Designing a nanobody against a Bacillus holin

The target is a Bacillus holin, or possibly one domain of it: MIEITVMIGIVVGLSQIGKTIGLQTKYVPLLNLTLGIMLGVLFLDGDTKANVFQGIIIGVLVQKIYKTWTY

The starting binder is a 122-residue nanobody: QVQLQESGGGLVQAGDSLRLSCTTSGSTSGLLVMGWFRQAPGEEREFGASIFPLGVTNYADSVKGRFTISRDNAKNTVYLQMNSLKAEDTAVYYCAAKYLTNVLSAEPETYWGQGTQVTVSS

Folding the sequences together gives this model.
């Protein structure tokens, strides 16, 4: 079982890679949300609806902290 | 209850290096991110550097290449290595940490240290 805090680290890291290779900043929120949902579905140990819901929350959490803690 | 203890601040000359430390007194369970913010007199507190799980680091443009954030999980300590210091780096440096206590609420708690003064003279 992967901890949710580690999943947040993965999403932040992948989003940084996206920006480094040229992804425009306006698409980063979509990337954060998409990655959160994918990780939720793939790695959380609940039913599909719960996993998607928690994945959305992961994506939203990343987006809320991204601007302040990643610049 | 989580407490953050900063150390390592002081007065240095431009071009010098300084290493800040921040030790947590709490569990790492739920820890999302640790980092350093700074506030110069008369300015808003600004982001300096952060470290996420798996060692993912981020830096403000003004310090990128000069500052390095690292973490020693065995000591629950985060370091900020500040090299090539400039007068504009003079500020109170705050350690901060965000903890996730309930993922469903999406409201991570933020804890702040008391701050340590870094003064860079020419």

Residues are numbered sequentially along each chain, without an antibody numbering scheme. Every structure and binding outcome here comes from computation, and none has been measured.

The site is mostly helical and hydrophobic. It takes in the target's I4 to Q16 stretch, a later stretch from F53 to W69, and the loop residues T70 and Y71. The nanobody's CDR2 reaches both the early helix and the end of the chain, while CDR3 lies along the target's L61, K64 and I65. Binder residues V33, F37, F47, S50, F52, A96 and K98 surround the target's W69. Each variant is made from, and compared with, the best design so far.

Variant 1. L32R+G35S alters the binder's L32, which rests against the target's T5 in CDR1, and G35, which only grazes W69. Predicted binding is greatly reduced. No reliable pose emerges, so the new contacts are unknown. A charged arginine may suit this greasy surface poorly, or serine may crowd the space near W69, but the two effects cannot be separated.

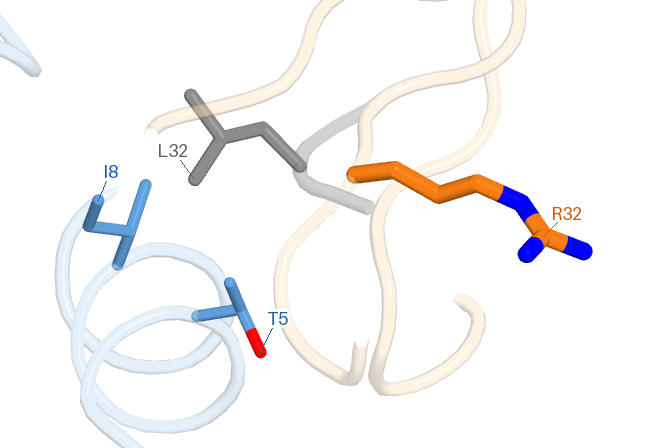
L32R near the target's T5 and I8, with the variant laid onto the earlier design's pose and the old side chain in gray, the new one in orange and target residues in blue. Here and below, any dashes link polar atoms that lie close in one sampled model; the description keeps to bonds found in a majority of the models.

Variant 2. K98E reverses the charge of a CDR3 residue lying against the target's I65 and W69. Predicted binding is essentially unchanged. The glutamate stays against W69 and hydrogen-bonds to it but loses I65, so the gain and loss may cancel.

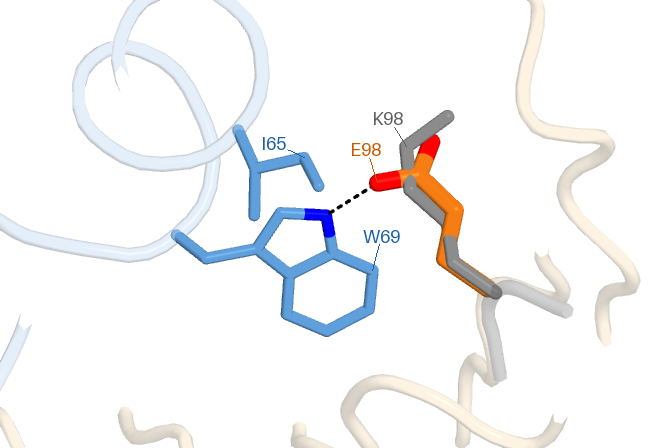
K98E with the target's I65 and W69.

Variant 3. L104Y puts an aromatic ring in place of a CDR3 leucine that brushes the target's F53 and I57. The variant ranks about the same. Tyrosine settles against F53, and the backbone of the binder's V103 gains a hydrogen bond to the target's Q54, neither to any evident benefit.

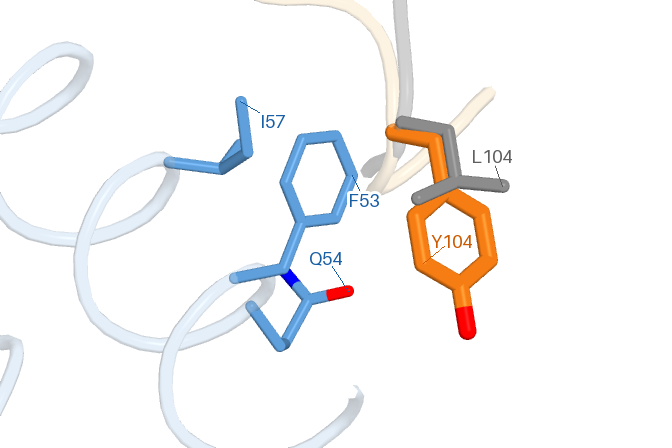
L104Y with the target's F53, Q54 and I57.

Variant 4. Y59Q+A97Y changes two marginal binder residues: Y59 in CDR2 skims the target's Y71, and A97 in CDR3 skims W69. No real shift in affinity is expected. Q59 has no steady target contact and Y97 still only grazes W69, suggesting that neither side chain is placed to contribute.

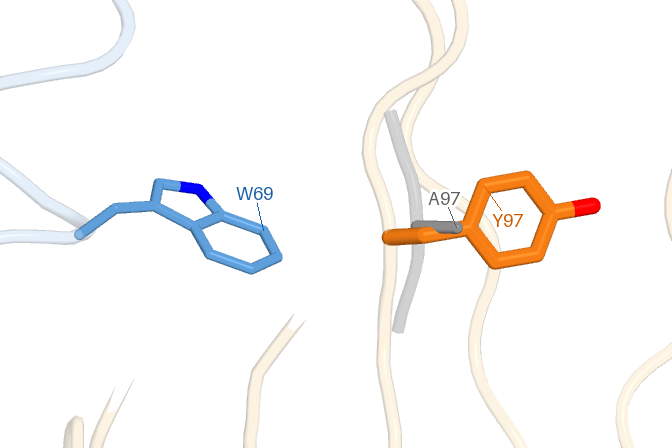
A97Y with the target's W69.

Variant 5. L104F returns to the binder leucine at the edge of the target's F53 and I57. Predicted binding holds level. Phenylalanine makes firmer contact with both residues, but extra packing at this edge appears to count for little.

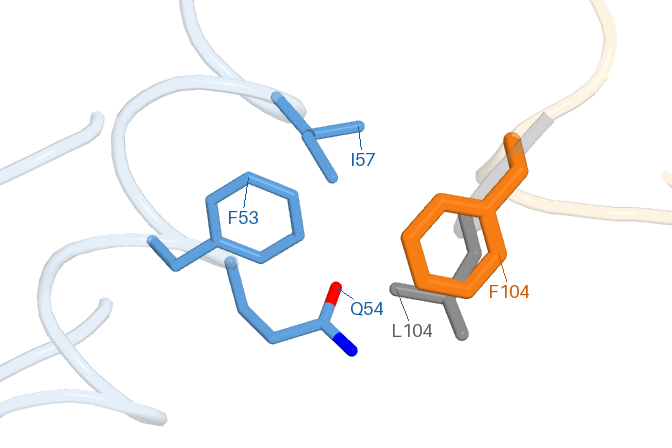
L104F with the target's F53, Q54 and I57.

Variant 6. A106Y enlarges a CDR3 alanine that touches the target's L61 and hydrogen-bonds to K64 through its backbone. The ranking hardly moves. Tyrosine reaches F53 and I57 instead, while the binder's V103 loses the target's I4. This looks like an even exchange of contacts.

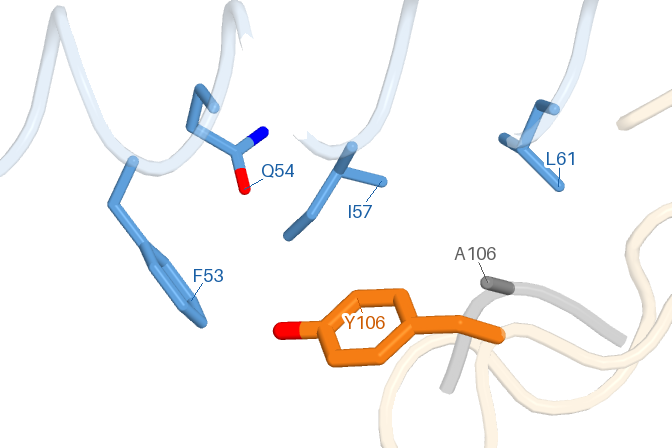
A106Y with the target's F53, Q54, I57 and L61.

Variant 7. L31F replaces a CDR1 leucine in faint contact with the target's T5. Affinity is expected to stay much as it was. The ring is no more engaged than the leucine, and the neighboring L32 loses its own contact with T5. With all the changes so far set aside, the starting sequence remains the reference.

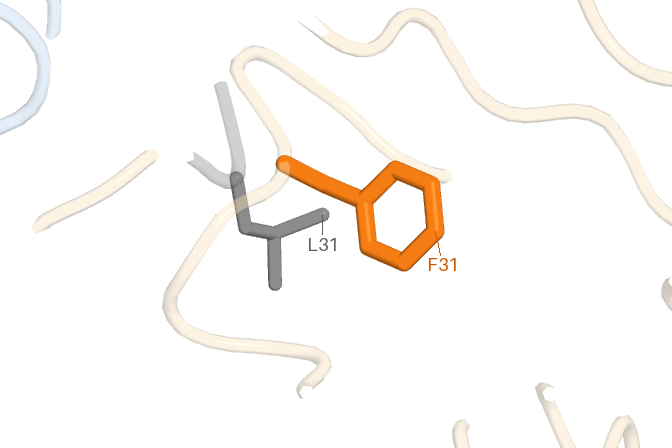
L31F, with no target residue close enough to be drawn.

Variant 8. K98E+P108T combines the charge reversal beside the target's I65 and W69 with replacement of a CDR3 proline resting on L61. The pair is predicted to boost binding and becomes the best design so far. E98 hydrogen-bonds to W69 while keeping I65, T108 lies against K64, and the binder's L32 now meets I65. The contact of V103 with I4 and the backbone bond from A106 to K64 are lost. Removing proline may let the loop settle differently. Since K98E alone was neutral, the gain could come from P108T or from the combination.

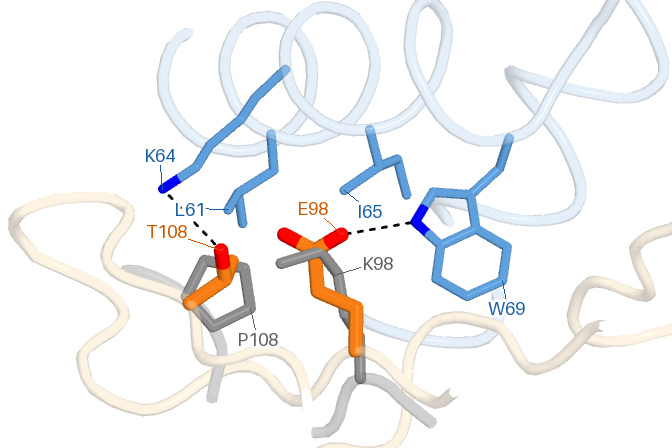
K98E+P108T with the target's L61, K64, I65 and W69.

Variant 9. T108R puts a long, positive side chain where the new threonine meets the target's K64. This ranks worse, and threonine stays. Arginine spreads across L61, K64 and I65, and the binder's V103 regains I4. Bulk and like charge beside the lysine may outweigh the added contact.

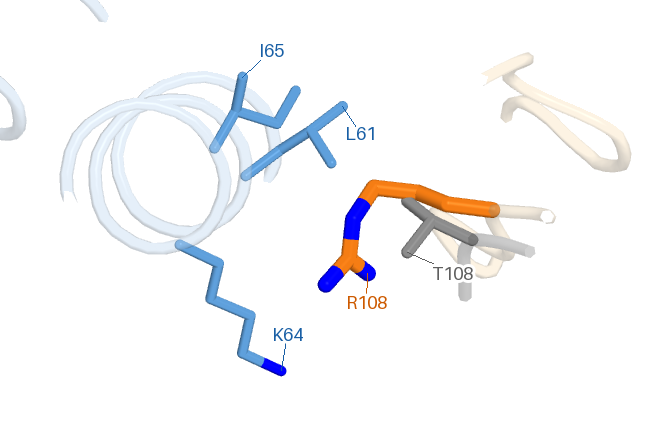
T108R with the target's L61, K64 and I65.

Variant 10. G30S adds a small side chain to a CDR1 glycine on the fringe of the target's T5. Predicted binding is improved, and the change is carried forward. Serine also only grazes T5, so contacts do not explain the gain. It may restrain a flexible loop.

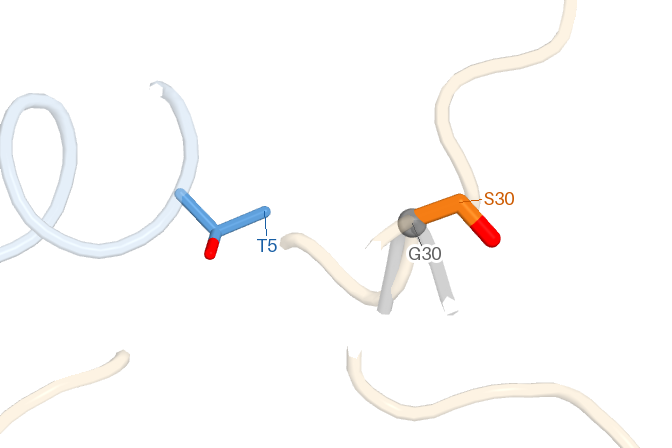
G30S with the target's T5.

Variant 11. Y59F removes the hydroxyl from the CDR2 tyrosine that skims the target's Y71. The prediction shows no clear difference, and tyrosine stays. Phenylalanine is just as marginal, which agrees with variant 4 in suggesting a tolerant position.

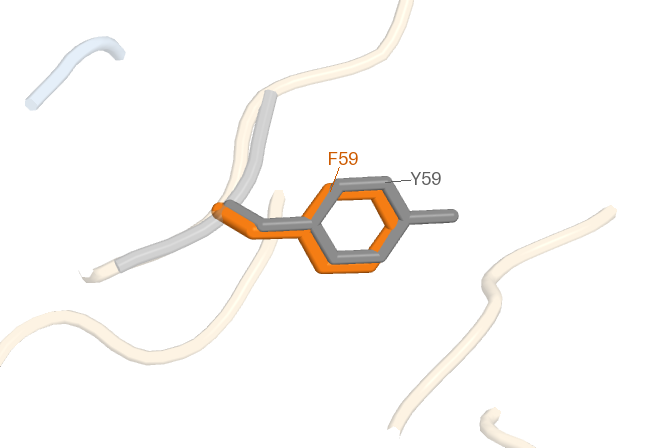
Y59F, with no target residue close enough to be drawn.

Variant 12. T108D places a negative charge at the binder threonine next to the target's K64. It is expected to reduce affinity and is dropped. Aspartate forms a salt bridge with K64 and touches L61, while CDR1 gains contacts with T5 and I8. However, the binder's N58 loses a hydrogen bond to the target's Y71 backbone, L100 loses L61, and V103 loses I57. With both arginine and aspartate faring worse, a small neutral residue seems to fit this partly hydrophobic spot better than either charge.

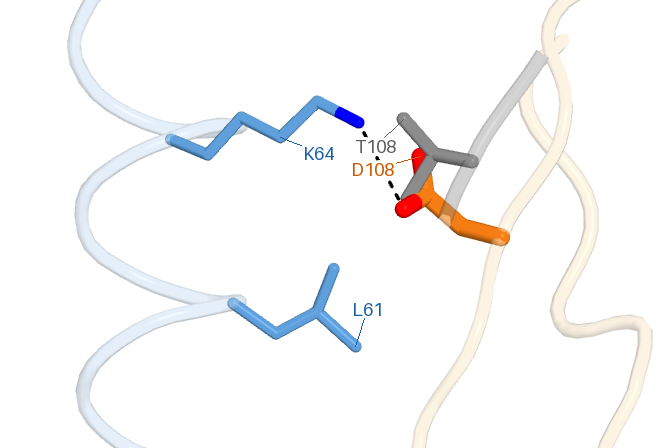
T108D with the target's L61 and K64.

Variant 13. L32F enlarges the CDR1 leucine that now sits against the target's I65. The variant ranks far worse, so leucine stays. Phenylalanine touches T5, I8 and I65, and the binder's V103 gains I4. Meanwhile E98 loses I65, A60 loses Y71, and N58 loses its bond to the Y71 backbone. The ring may act as a wedge that shifts the binder, and limited room here would also fit variant 1.

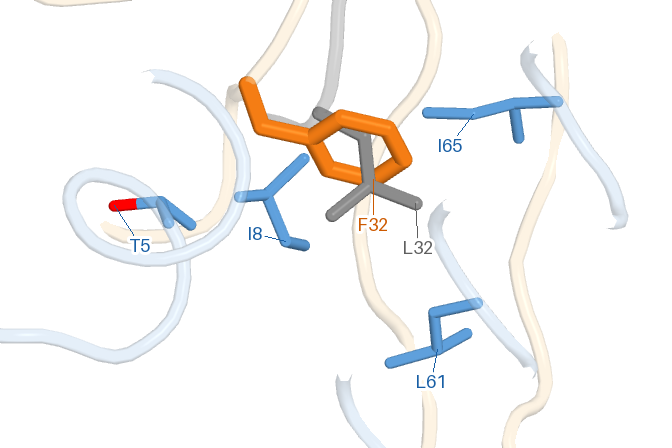
L32F with the target's T5, I8, L61 and I65.

Variant 14. N58I replaces a CDR2 asparagine that touches the target's T70 and hydrogen-bonds to Q16 and the Y71 backbone. The change is predicted to diminish binding and is not kept. Isoleucine lies against Q16 and T70 but cannot make those side-chain bonds, the likely cost. The binder's A60 and D61 also lose Y71, and V103 loses I57. New contacts from L100 to I4 and T108 to K64 do not compensate.

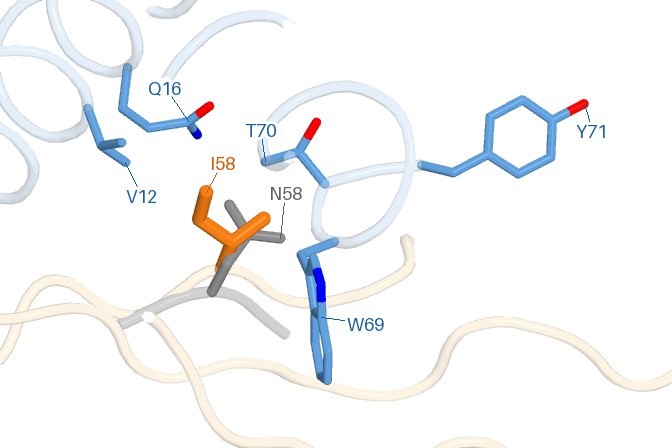
N58I with the target's V12, Q16, W69, T70 and Y71.

Variant 15. V103F enlarges a CDR3 valine resting on the target's I57. It is expected to enhance affinity and joins the best design so far. The ring contacts I4, Q54, I57, I58 and L61, while the binder's T108 and the backbone of A106 gain hydrogen bonds to K64. Phenylalanine probably fills a largely hydrophobic space between helices that valine could not span.

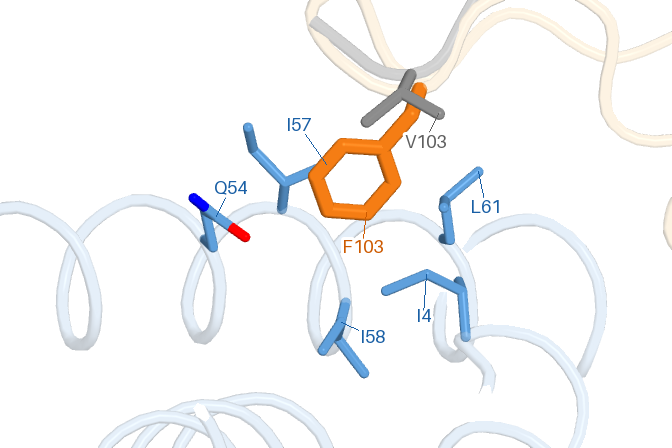
V103F with the target's I4, Q54, I57, I58 and L61.

Variant 16. S29K+L104Y changes a CDR1 serine that brushes the target's T5 and the CDR3 leucine that brushes F53 and I57. Predicted binding is about the same, and neither change is kept. Lysine only grazes the target's E3 and T5, apparently too loosely for charge pairing to matter, while tyrosine again meets F53.

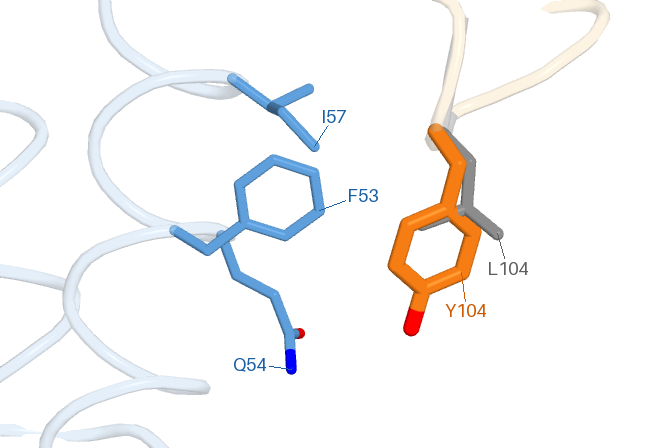
L104Y with the target's F53, Q54 and I57.

Variant 17. L104Y alone replaces the leucine bordering the target's F53 and I57, now with F103 as its neighbor. The ranking is effectively unchanged, and leucine stays. Tyrosine lies against F53 as before, supporting the view that this edge accepts a ring without rewarding it.

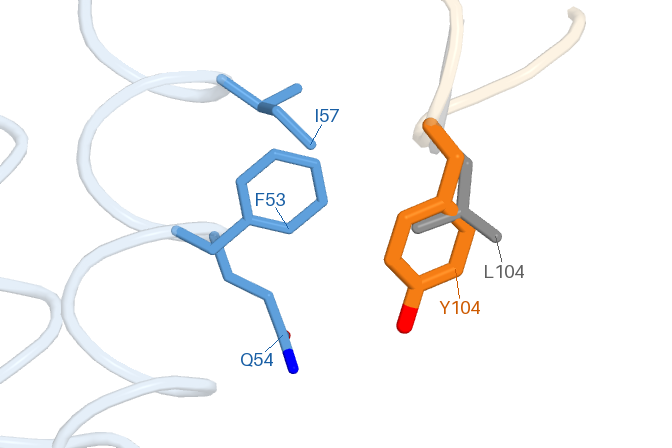
L104Y alone with the target's F53, Q54 and I57.

The best design overall is variant 15, which carries G30S+K98E+P108T+V103F. It ranks far better than the start, and its interface is predicted with confidence.

Its sequence is: QVQLQESGGGLVQAGDSLRLSCTTSGSTSSLLVMGWFRQAPGEEREFGASIFPLGVTNYADSVKGRFTISRDNAKNTVYLQMNSLKAEDTAVYYCAAEYLTNFLSAETETYWGQGTQVTVSS

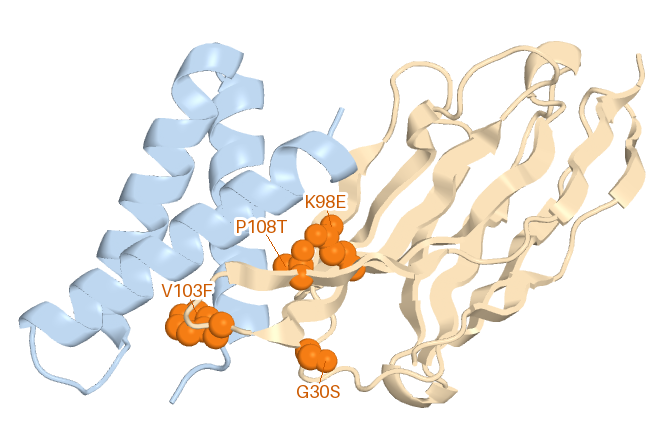
The whole final complex, with the target in pale blue, the binder in pale orange and the side chains that differ from the start as orange spheres.

The predictions favor a binder that encloses the target's W69 and fills the hydrophobic surface between its helices. Binder residues V33, F37, F47, F52 and A96 surround that tryptophan, with hydrogen bonds from S50 and E98, while P53, L54 and V56 cover the early helix. Apart from 98, these positions were never varied, so their importance is inferred from structure alone.

Among the tested positions, the predictions favor an aromatic ring at binder position 103, leucine at 32 against the target's I65, and a hydrogen-bonding asparagine at 58 for Q16 and the Y71 backbone. They also favor a small neutral threonine at 108 beside K64, paired with E98, and serine over glycine at 30. They argue against extra bulk at 32, either charge at 108 and a purely hydrophobic side chain at 58. Rings at 31, 97, 104 and 106 bring no predicted gain, so added contact seems useful only where it fits without disturbing the rest of the interface.